A two-helix minibinder for ribosomal protein S8

The surface that the binder covers on ribosomal protein S8 from Balamuthia mandrillaris takes in helices, strands and the loops between them. It mixes exposed hydrophobic side chains with positively charged lysines and arginines. All structures and binding effects described here are predictions from a model, and none is an experimental result.

Target sequence: MHDLLSVAISRITVAVLSKKPYTILPYSGLILSCMQKLLDLGYITTFKVLSQSEILVSLRFIDNKPTIRRILRISKPGKRIFRKPKNMKKIFGNNIQGFWLLSTSRGILTDQECFFYNVGGELLFTIF

Starting binder, 64 residues: RKEEYKKKFEKQEEKLQKDFDKYVDALLDGDDDDEKELKKMEKKLDKDWEELEKAFKAWMKALQ

A model of the two together, with the target as the first chain:
């Protein structure tokens, strides 16, 4: 029942709604990889593993607004969603999403990167 | 009471997630070009988010 990525997403949502500059997420290898990708994309300023169970994440702000506006879980343990590269073009160009993040054989990638590199994977969440 | 406001926020989170899951299913599994239906879902998601913000603010005010 416990989906740590969903917990992390909910904690980020609360932090965004309160304009809080930091939040603490549960630790997992998947969450750590996702945070590295968000850092690379410019949604967070930094993250730090505080303990075997906690990751501190510093949210990025531009003009006193969080760079992360919305974040929503897609694939869940009870209903996992995978897509191949050729099916990714339906996602590409949709105005409601910024990026869709996927877990792939090449790591955590965006929908655009999956299309460019012709790889598929599990659709983890959307962020914009 | 504080618990009531927290539950309202959590229910609104669930509603937003449910509506988003439907949108994802329609976007990914449809063979369709039903742009009109997708736009309706997008507007519903925007409203769901606005209600989430309202519920959050009410909850935070109750904690003060």
């Amino acid at each position: 029942m416990h989906d740590l990525l969903s917990v992390a997403i909910s904690r980020i949502t609360v932090a965004v709604l309160s304009k809080k500059p930091y939040t603490i997420l549960p630790y997992s290898g998947l969450i750590l990889s996702c945070m590295q990708k968000l850092l690379d994309l410019g949604y967070i300023t930094t993250f730090k593993v505080l303990s075997q169970s906690e990751i501190l994440v510093s949210l990025r702000f531009i003009d006193n607004k969080p760079t992360i506006r919305r974040i929503l879980r897609i694939s869940k343990p009870g209903k996992r969603i995978f897509r191949k590269p050729k099916n990714m073009k339906k996602i590409f160009g949709n105005n409601i999403q910024g990026f869709w993040l996927l877990s792939t054989s090449r790591g955590i990638l965006t929908d655009q990167e999956c299309f460019f590199y012709n790889v598929g994977g599990e659709l983890l969440f959307t962020i914009f | 009471r504080k618990e009531e406001y927290k539950k309202k926020f959590e229910k609104q989170e669930e509603k937003l997630q449910k509506d988003f899951d439907k949108y994802v299913d329609a976007l990914l599994d449809g063979d369709d070009d039903d742009e009109k239906e997708l736009k309706k879902m997008e507007k519903k998601l925007d409203k769901d988010w606005e209600e989430l913000e309202k519920a959050f603010k009410a909850w935070m005010k109750a904690l003060q």

The binder's first helix crosses the site. Its Phe9 touches target Val14 and Leu17, its Phe20 lies against target Leu72, Ile74 and Thr126, and its Leu28 reaches target Arg83 and Ile91. Binder Asp21, Asp25 and Asp29 form salt bridges with target Lys76, Lys79 and Arg83, respectively. From the second helix, Asp46 and Trp49 meet target Arg70, while Leu52 and Phe56 rest on the target helix that carries Leu17. Each trial changes the running best, initially this starting design, and is compared with it.

Trial 1 makes the change Trp49Asn in the binder's second helix, and the design is predicted to bind worse. The tryptophan lies against target Arg70. Asparagine keeps that contact and adds a hydrogen bond, but binder Leu52 loses hold of target Leu17. An exposed hydrogen bond probably cannot replace the surface that a broad indole ring covers.

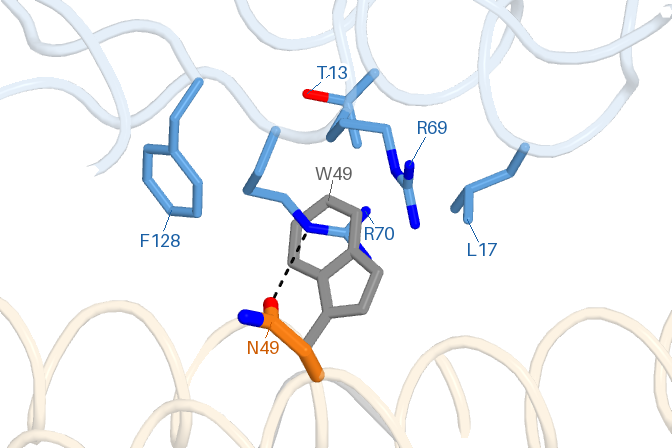
Trp49Asn near target Thr13, Leu17 and Arg70, with the old side chain in gray, the new one in orange and target residues in blue. These views use one predicted model apiece and draw its polar contacts as dashes; a bond that most other predictions lack is treated as absent in the text.

In trial 2, Lys39Arg leaves predicted binding about the same. Neither side chain at this second-helix position makes a lasting contact with the target, and the positive charge is conserved. Binder Leu27 gains contacts with target Lys90 and Ile91, to no evident benefit.

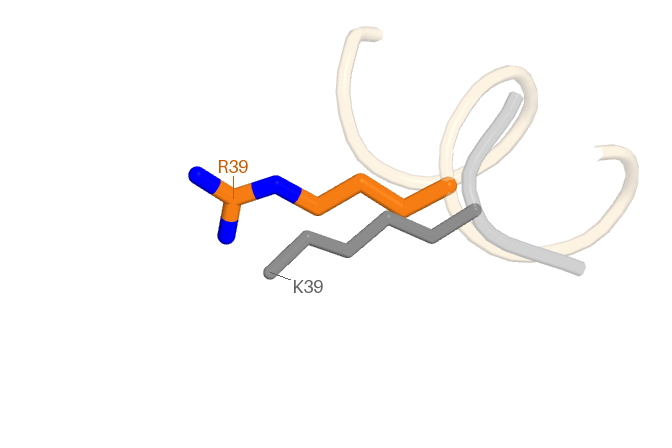
Lys39Arg, with no target residue close enough to be drawn.

Trial 3 combines Val24Ser and Asp46Lys, a pair predicted to bind worse. Serine still touches target Trp100 from the first helix, though it offers the ring less hydrophobic surface than valine. Lysine gives up the salt bridge to target Arg70 and brings a like charge to that area. The backbone hydrogen bond from binder Gly30 to target Lys90 also goes. Either change could be responsible.

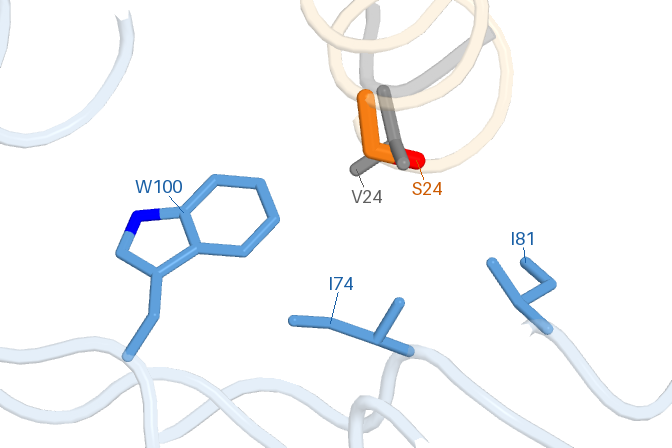
Val24Ser with target Ile74, Ile81 and Trp100.

With Asp25Glu and Leu52Val, trial 4 shows no real difference in predicted binding. The glutamate only brushes target Lys79, where aspartate makes a salt bridge, and the shorter valine hardly reaches target Leu17. Binder Trp49 picks up a contact with Leu17, which may compensate.

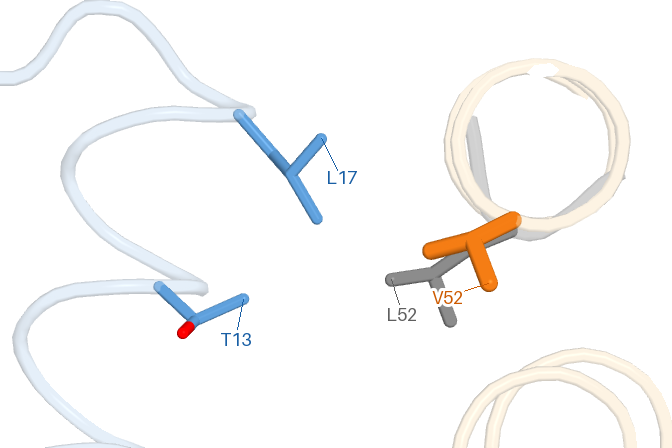
Leu52Val with target Thr13 and Leu17.

Trial 5 introduces Gln17Asn, which is predicted to bind worse. From the middle of the first helix, glutamine hydrogen-bonds to the backbone of target Arg73 and lies against target Lys76. Asparagine does neither and just grazes target Leu72. It has the same amide on a chain one carbon shorter, so reach is the likely problem.

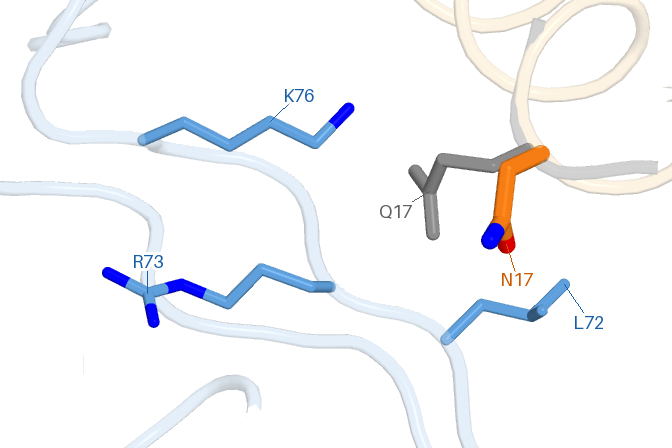
Gln17Asn with target Leu72, Arg73 and Lys76.

Asp46Ile, in trial 6, is predicted to bind worse. Isoleucine cannot pair with the charge of target Arg70 and scarcely touches it. Further off, binder Tyr23 and Val24 lose their contacts with target Ile96 and Trp100. As a single change, this supports the idea that the salt bridge helps hold the binder in place.

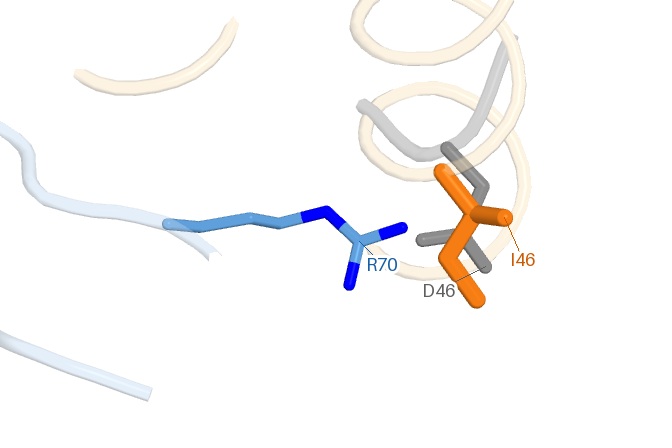
Asp46Ile with target Arg70.

Trial 7 pairs Asp46Tyr with Glu53Lys, and the result is predicted to bind worse. Tyrosine rests against target Arg70 in place of the salt bridge. Lysine makes fuller contact with target Leu17 than the glutamate does, and binder Trp49 reaches that leucine too. The effects cannot be separated, but the outcome fits the other replacements of binder Asp46, which all remove the negative charge.

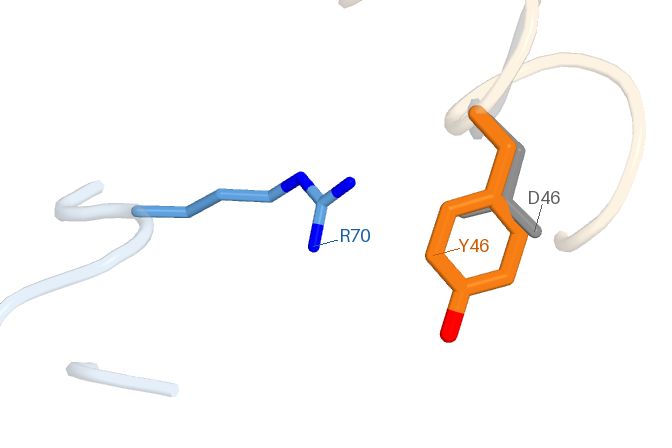
Asp46Tyr with target Arg70.

In trial 8, Leu45Phe is predicted to bind about as well as the running best. This second-helix leucine only skims target Arg70 and Ile96, whereas the larger ring settles against target Arg70 and Leu72. There is room for it, but the added contact brings no clear gain.

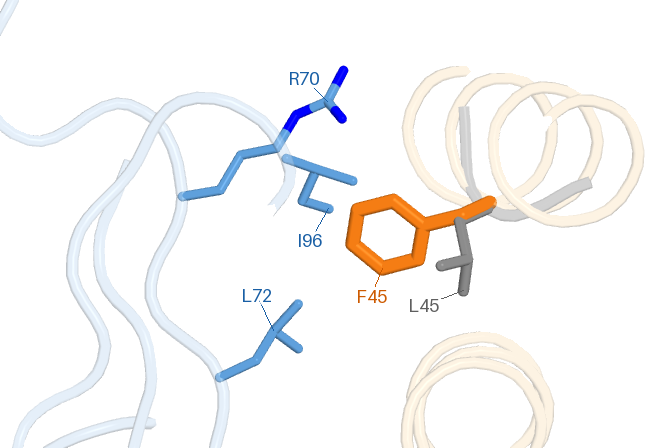
Leu45Phe with target Arg70, Leu72 and Ile96.

Trial 9 changes two first-helix residues, Glu13Lys and Phe20Leu, giving a design predicted to bind worse. Lysine keeps the hydrogen bond to target Ser10. Leucine retains target Leu72 but lets go of Ile74 and Thr126, which the phenyl ring also spans. Poorer filling of this patch is a plausible cause, although the charge reversal at binder position 13 may contribute.

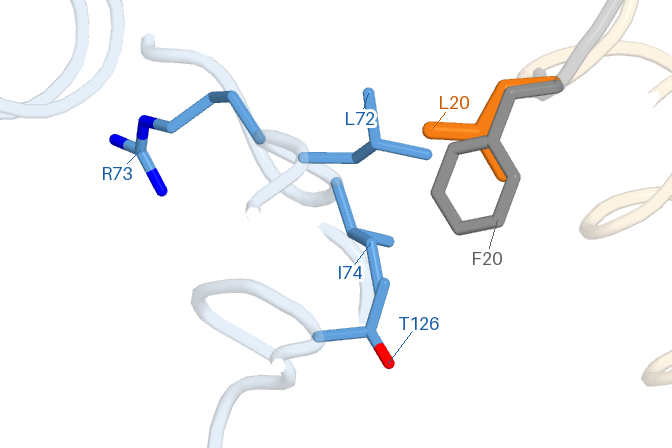
Phe20Leu with target Leu72, Arg73, Ile74 and Thr126.

Lys22Ala, in trial 10, has no appreciable effect on predicted binding. Although it lies between interface residues of the first helix, neither lysine nor alanine engages the target here. Alanine also suits a helix, so little disturbance would be expected.

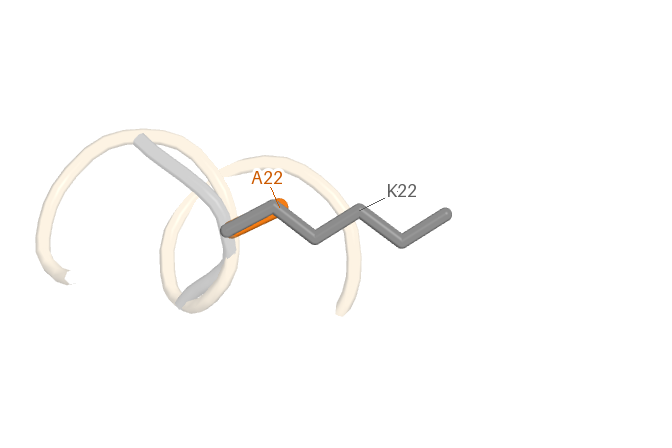
Lys22Ala, with no target residue near enough to be shown.

Trial 11 combines Asp25Glu and Glu42Gln, and the pair is predicted to bind better. This time Glu25 keeps the salt bridge to target Lys79. In the second helix, Glu42 lies against target Ile96, while its neutral replacement only grazes target Asn94. Binder Leu27 gains a backbone hydrogen bond to target Lys90, and binder Tyr23 loosens from Ile96. Removing a charge beside a hydrophobic residue may help, but the contacts offer no clear explanation and neither change is tested alone here. Both are carried forward in the new running best.

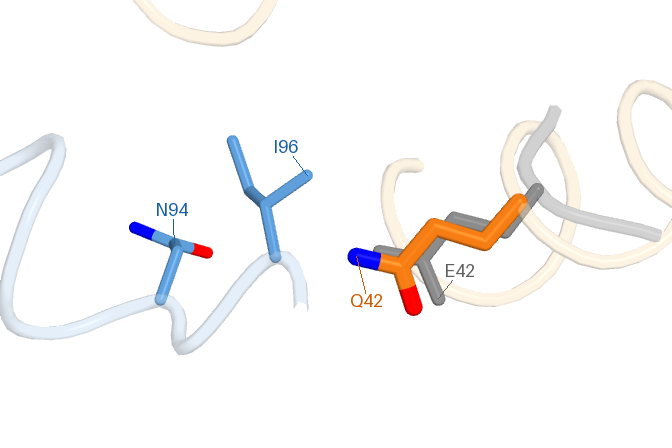
Glu42Gln with target Asn94 and Ile96.

In trial 12, Leu28Gln is predicted to bind far worse. Near the end of the first helix, leucine sits against target Arg83 and Ile91. Glutamine keeps only the arginine contact, and the backbone hydrogen bond from binder Leu27 to target Lys90 disappears. The side chains are of similar size, so the large loss probably comes from putting a polar amide in a hydrophobic spot.

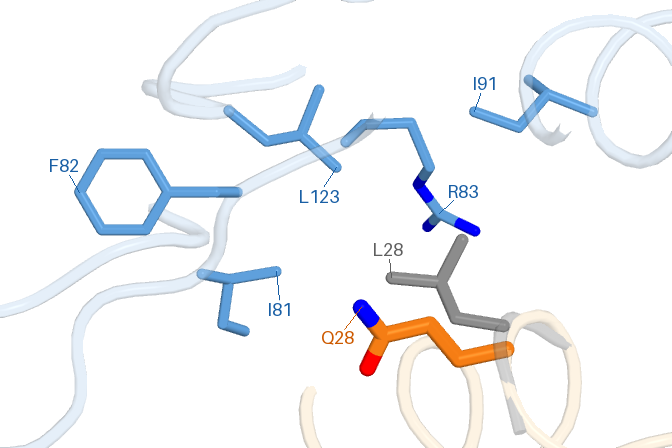
Leu28Gln with target Ile81, Phe82, Arg83, Ile91 and Leu123.

Trial 13 brings in Phe9Val and Tyr23Val, and this design is predicted to bind far worse. Phe9 covers target Val14 and Leu17, while valine makes no lasting contact there, and binder Phe56 loses Val14 as well. Tyr23 only brushes target Ile96, and its replacement loses even that. A new salt bridge from binder Asp32 to target Lys90 does not make up the loss. The contacts point toward position 9, but removing either ring could also disturb the binder's own packing.

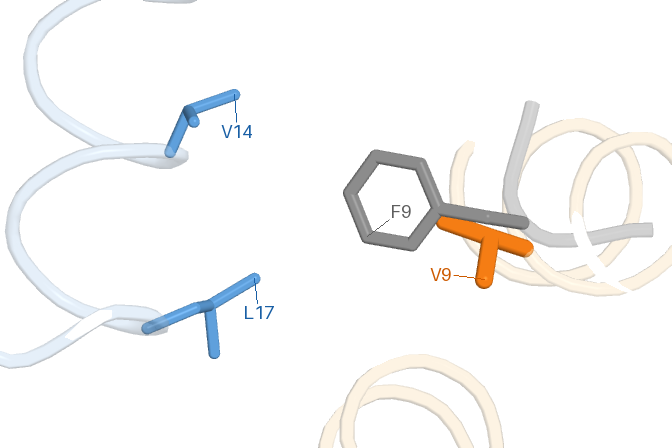
Phe9Val with target Val14 and Leu17.

With Phe56Glu, trial 14 leaves predicted binding essentially unchanged. Late in the second helix, phenylalanine touches target Val14, Leu17 and Ser18. Glutamate loses Val14, keeps the others and adds a hydrogen bond to Ser18. The trade appears even, which suggests that this position does not need an aromatic ring.

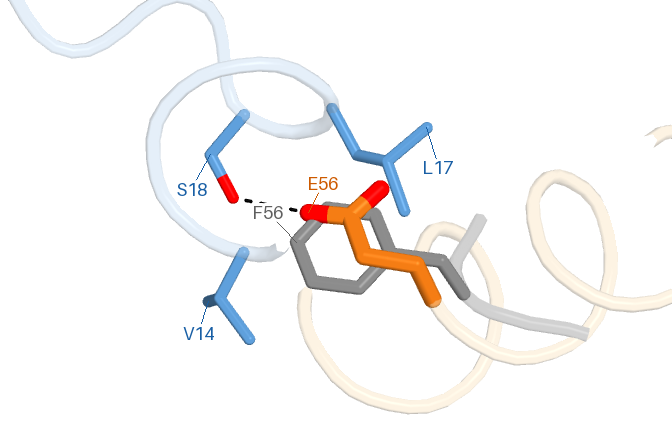
Phe56Glu with target Val14, Leu17 and Ser18.

Trial 15 makes the changes Asp21Tyr and Glu25Ile, which together are predicted to bind worse. The first helix gives up its salt bridges to target Lys76 and Lys79. Tyrosine instead lies against target Lys79 and Ile81, isoleucine also touches Ile81, and binder Gln17 slips off Lys76. Hydrophobic contact seems a poor substitute for charge pairing along this basic stretch, though the share of each change is unknown.

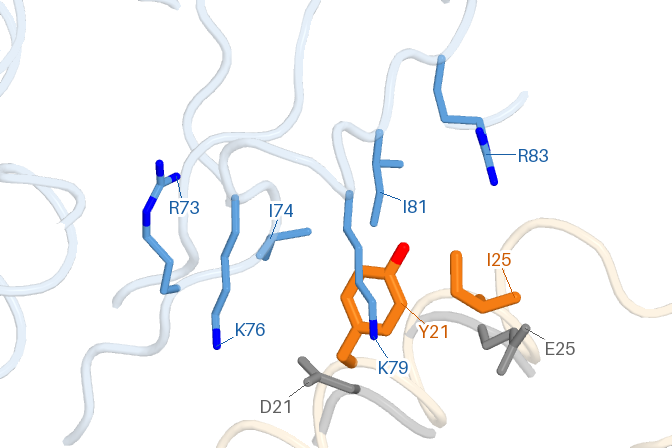
Asp21Tyr and Glu25Ile with target Lys76, Lys79 and Ile81.

Trial 16, with Asp21Asn and Phe56Tyr, is predicted to bind worse. Asparagine has roughly the shape of aspartate without its charge, and it loses the salt bridge to target Lys76, making only slight contact with target Arg73. Tyrosine keeps target Leu17 and Ser18 but loses Val14. Since Phe56Glu loses Val14 without a net cost, the missing salt bridge is the stronger suspect.

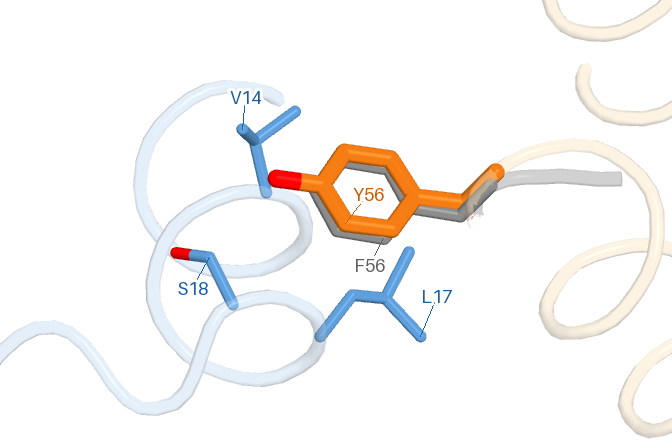
Phe56Tyr with target Val14, Leu17 and Ser18.

In trial 17, Phe56Val is predicted to bind better. Despite its smaller size, valine keeps the contacts with target Val14, Leu17 and Ser18. Binder Trp49 now also reaches target Thr13, Leu17 and Leu72, while binder Phe9 gives up Leu17. A compact hydrophobic side chain may let the second helix sit more snugly against the target. Val56 is carried forward in the new running best.

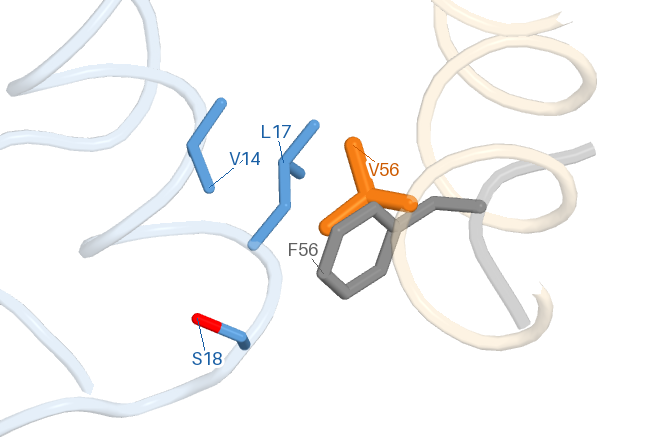
Phe56Val with target Val14, Leu17 and Ser18.

Trial 18 restores the original aspartate with Glu25Asp, and predicted binding stays about level. In the running best, Glu25 no longer has a stable target contact. Aspartate regains the salt bridge to target Lys79, while binder Trp59 and Met60 lose contacts with target Val14 and Ser18, respectively. Either acid seems acceptable, which hints that Glu42Gln matters more in trial 11. The running best keeps Glu25.

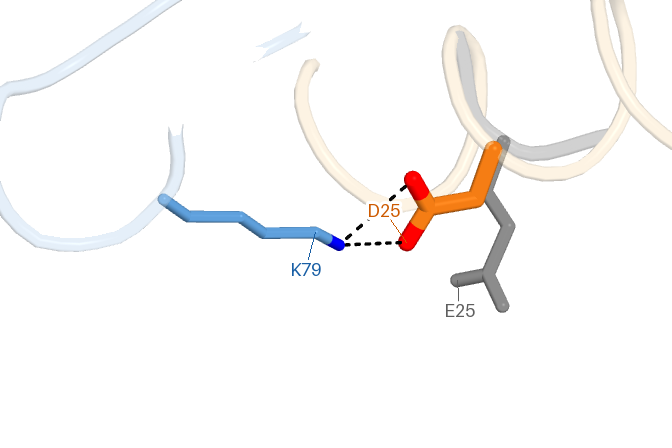
Glu25Asp with target Lys79.

Trial 19 combines Asp21Asn and Val56His, and the design is predicted to bind far worse. Asparagine again loses the salt bridge to target Lys76. Histidine hydrogen-bonds to target Ser18 but loses Val14. Binder Trp49 and Glu53 also come off target Leu17, and binder Trp59 comes off Val14. The bulkier ring may undo the fit that valine allows, adding to the cost of the lost charge, though neither change is isolated.

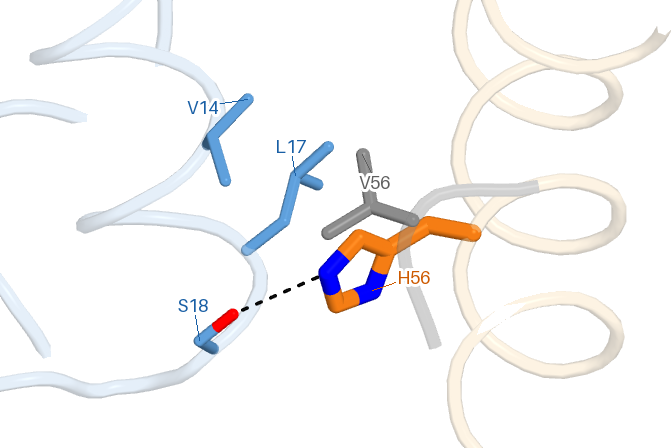
Val56His with target Val14, Leu17 and Ser18.

The best design overall comes from trial 17 and carries Asp25Glu, Glu42Gln and Phe56Val. It is predicted to bind far better than the starting design, and its interface is modelled with confidence.

Final binder: RKEEYKKKFEKQEEKLQKDFDKYVEALLDGDDDDEKELKKMQKKLDKDWEELEKAVKAWMKALQ

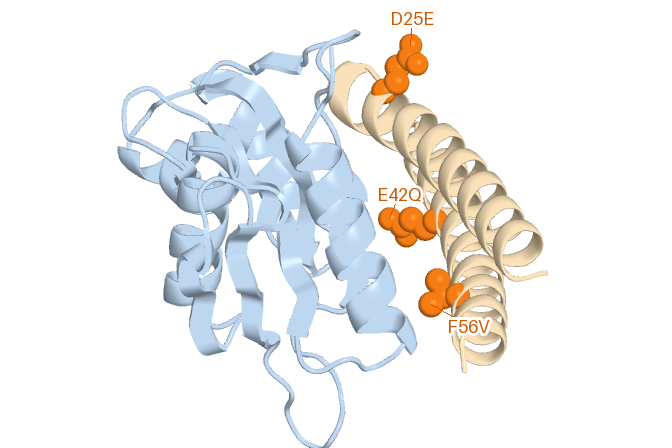
The whole final complex, with the target in pale blue, the binder in pale orange and side chains that differ from the start as orange spheres.

For this target, the predictions favor hydrophobic side chains that fit each patch. Single changes support keeping binder Leu28 against target Arg83 and Ile91, and the broad ring of binder Trp49 across target Thr13, Leu17, Arg70 and Leu72. At binder position 56, a compact valine is preferred over phenylalanine for target Val14, Leu17 and Ser18, with binder Trp59 and Met60 extending the contact along that helix. Paired changes give less direct support for binder Phe9 on target Val14, binder Phe20 on target Leu72, Ile74 and Thr126, and binder Val24 on target Trp100.

Around these, the predictions favor an acid at binder position 46 for target Arg70, probably another at position 21 for target Lys76, and a glutamine at position 17, long enough to reach the backbone of target Arg73. Binder Asp29 pairs with target Arg83 but is never varied. Neutral Gln42 may help, position 25 accepts either acid, and positions 22, 39 and 45 tolerate the changes tried. The changes to avoid are making Leu28 polar, shortening Gln17, shrinking the rings at positions 9, 20 and 49, and removing the charges at positions 21 and 46. Extra contact or a new hydrogen bond does not by itself mean better predicted binding.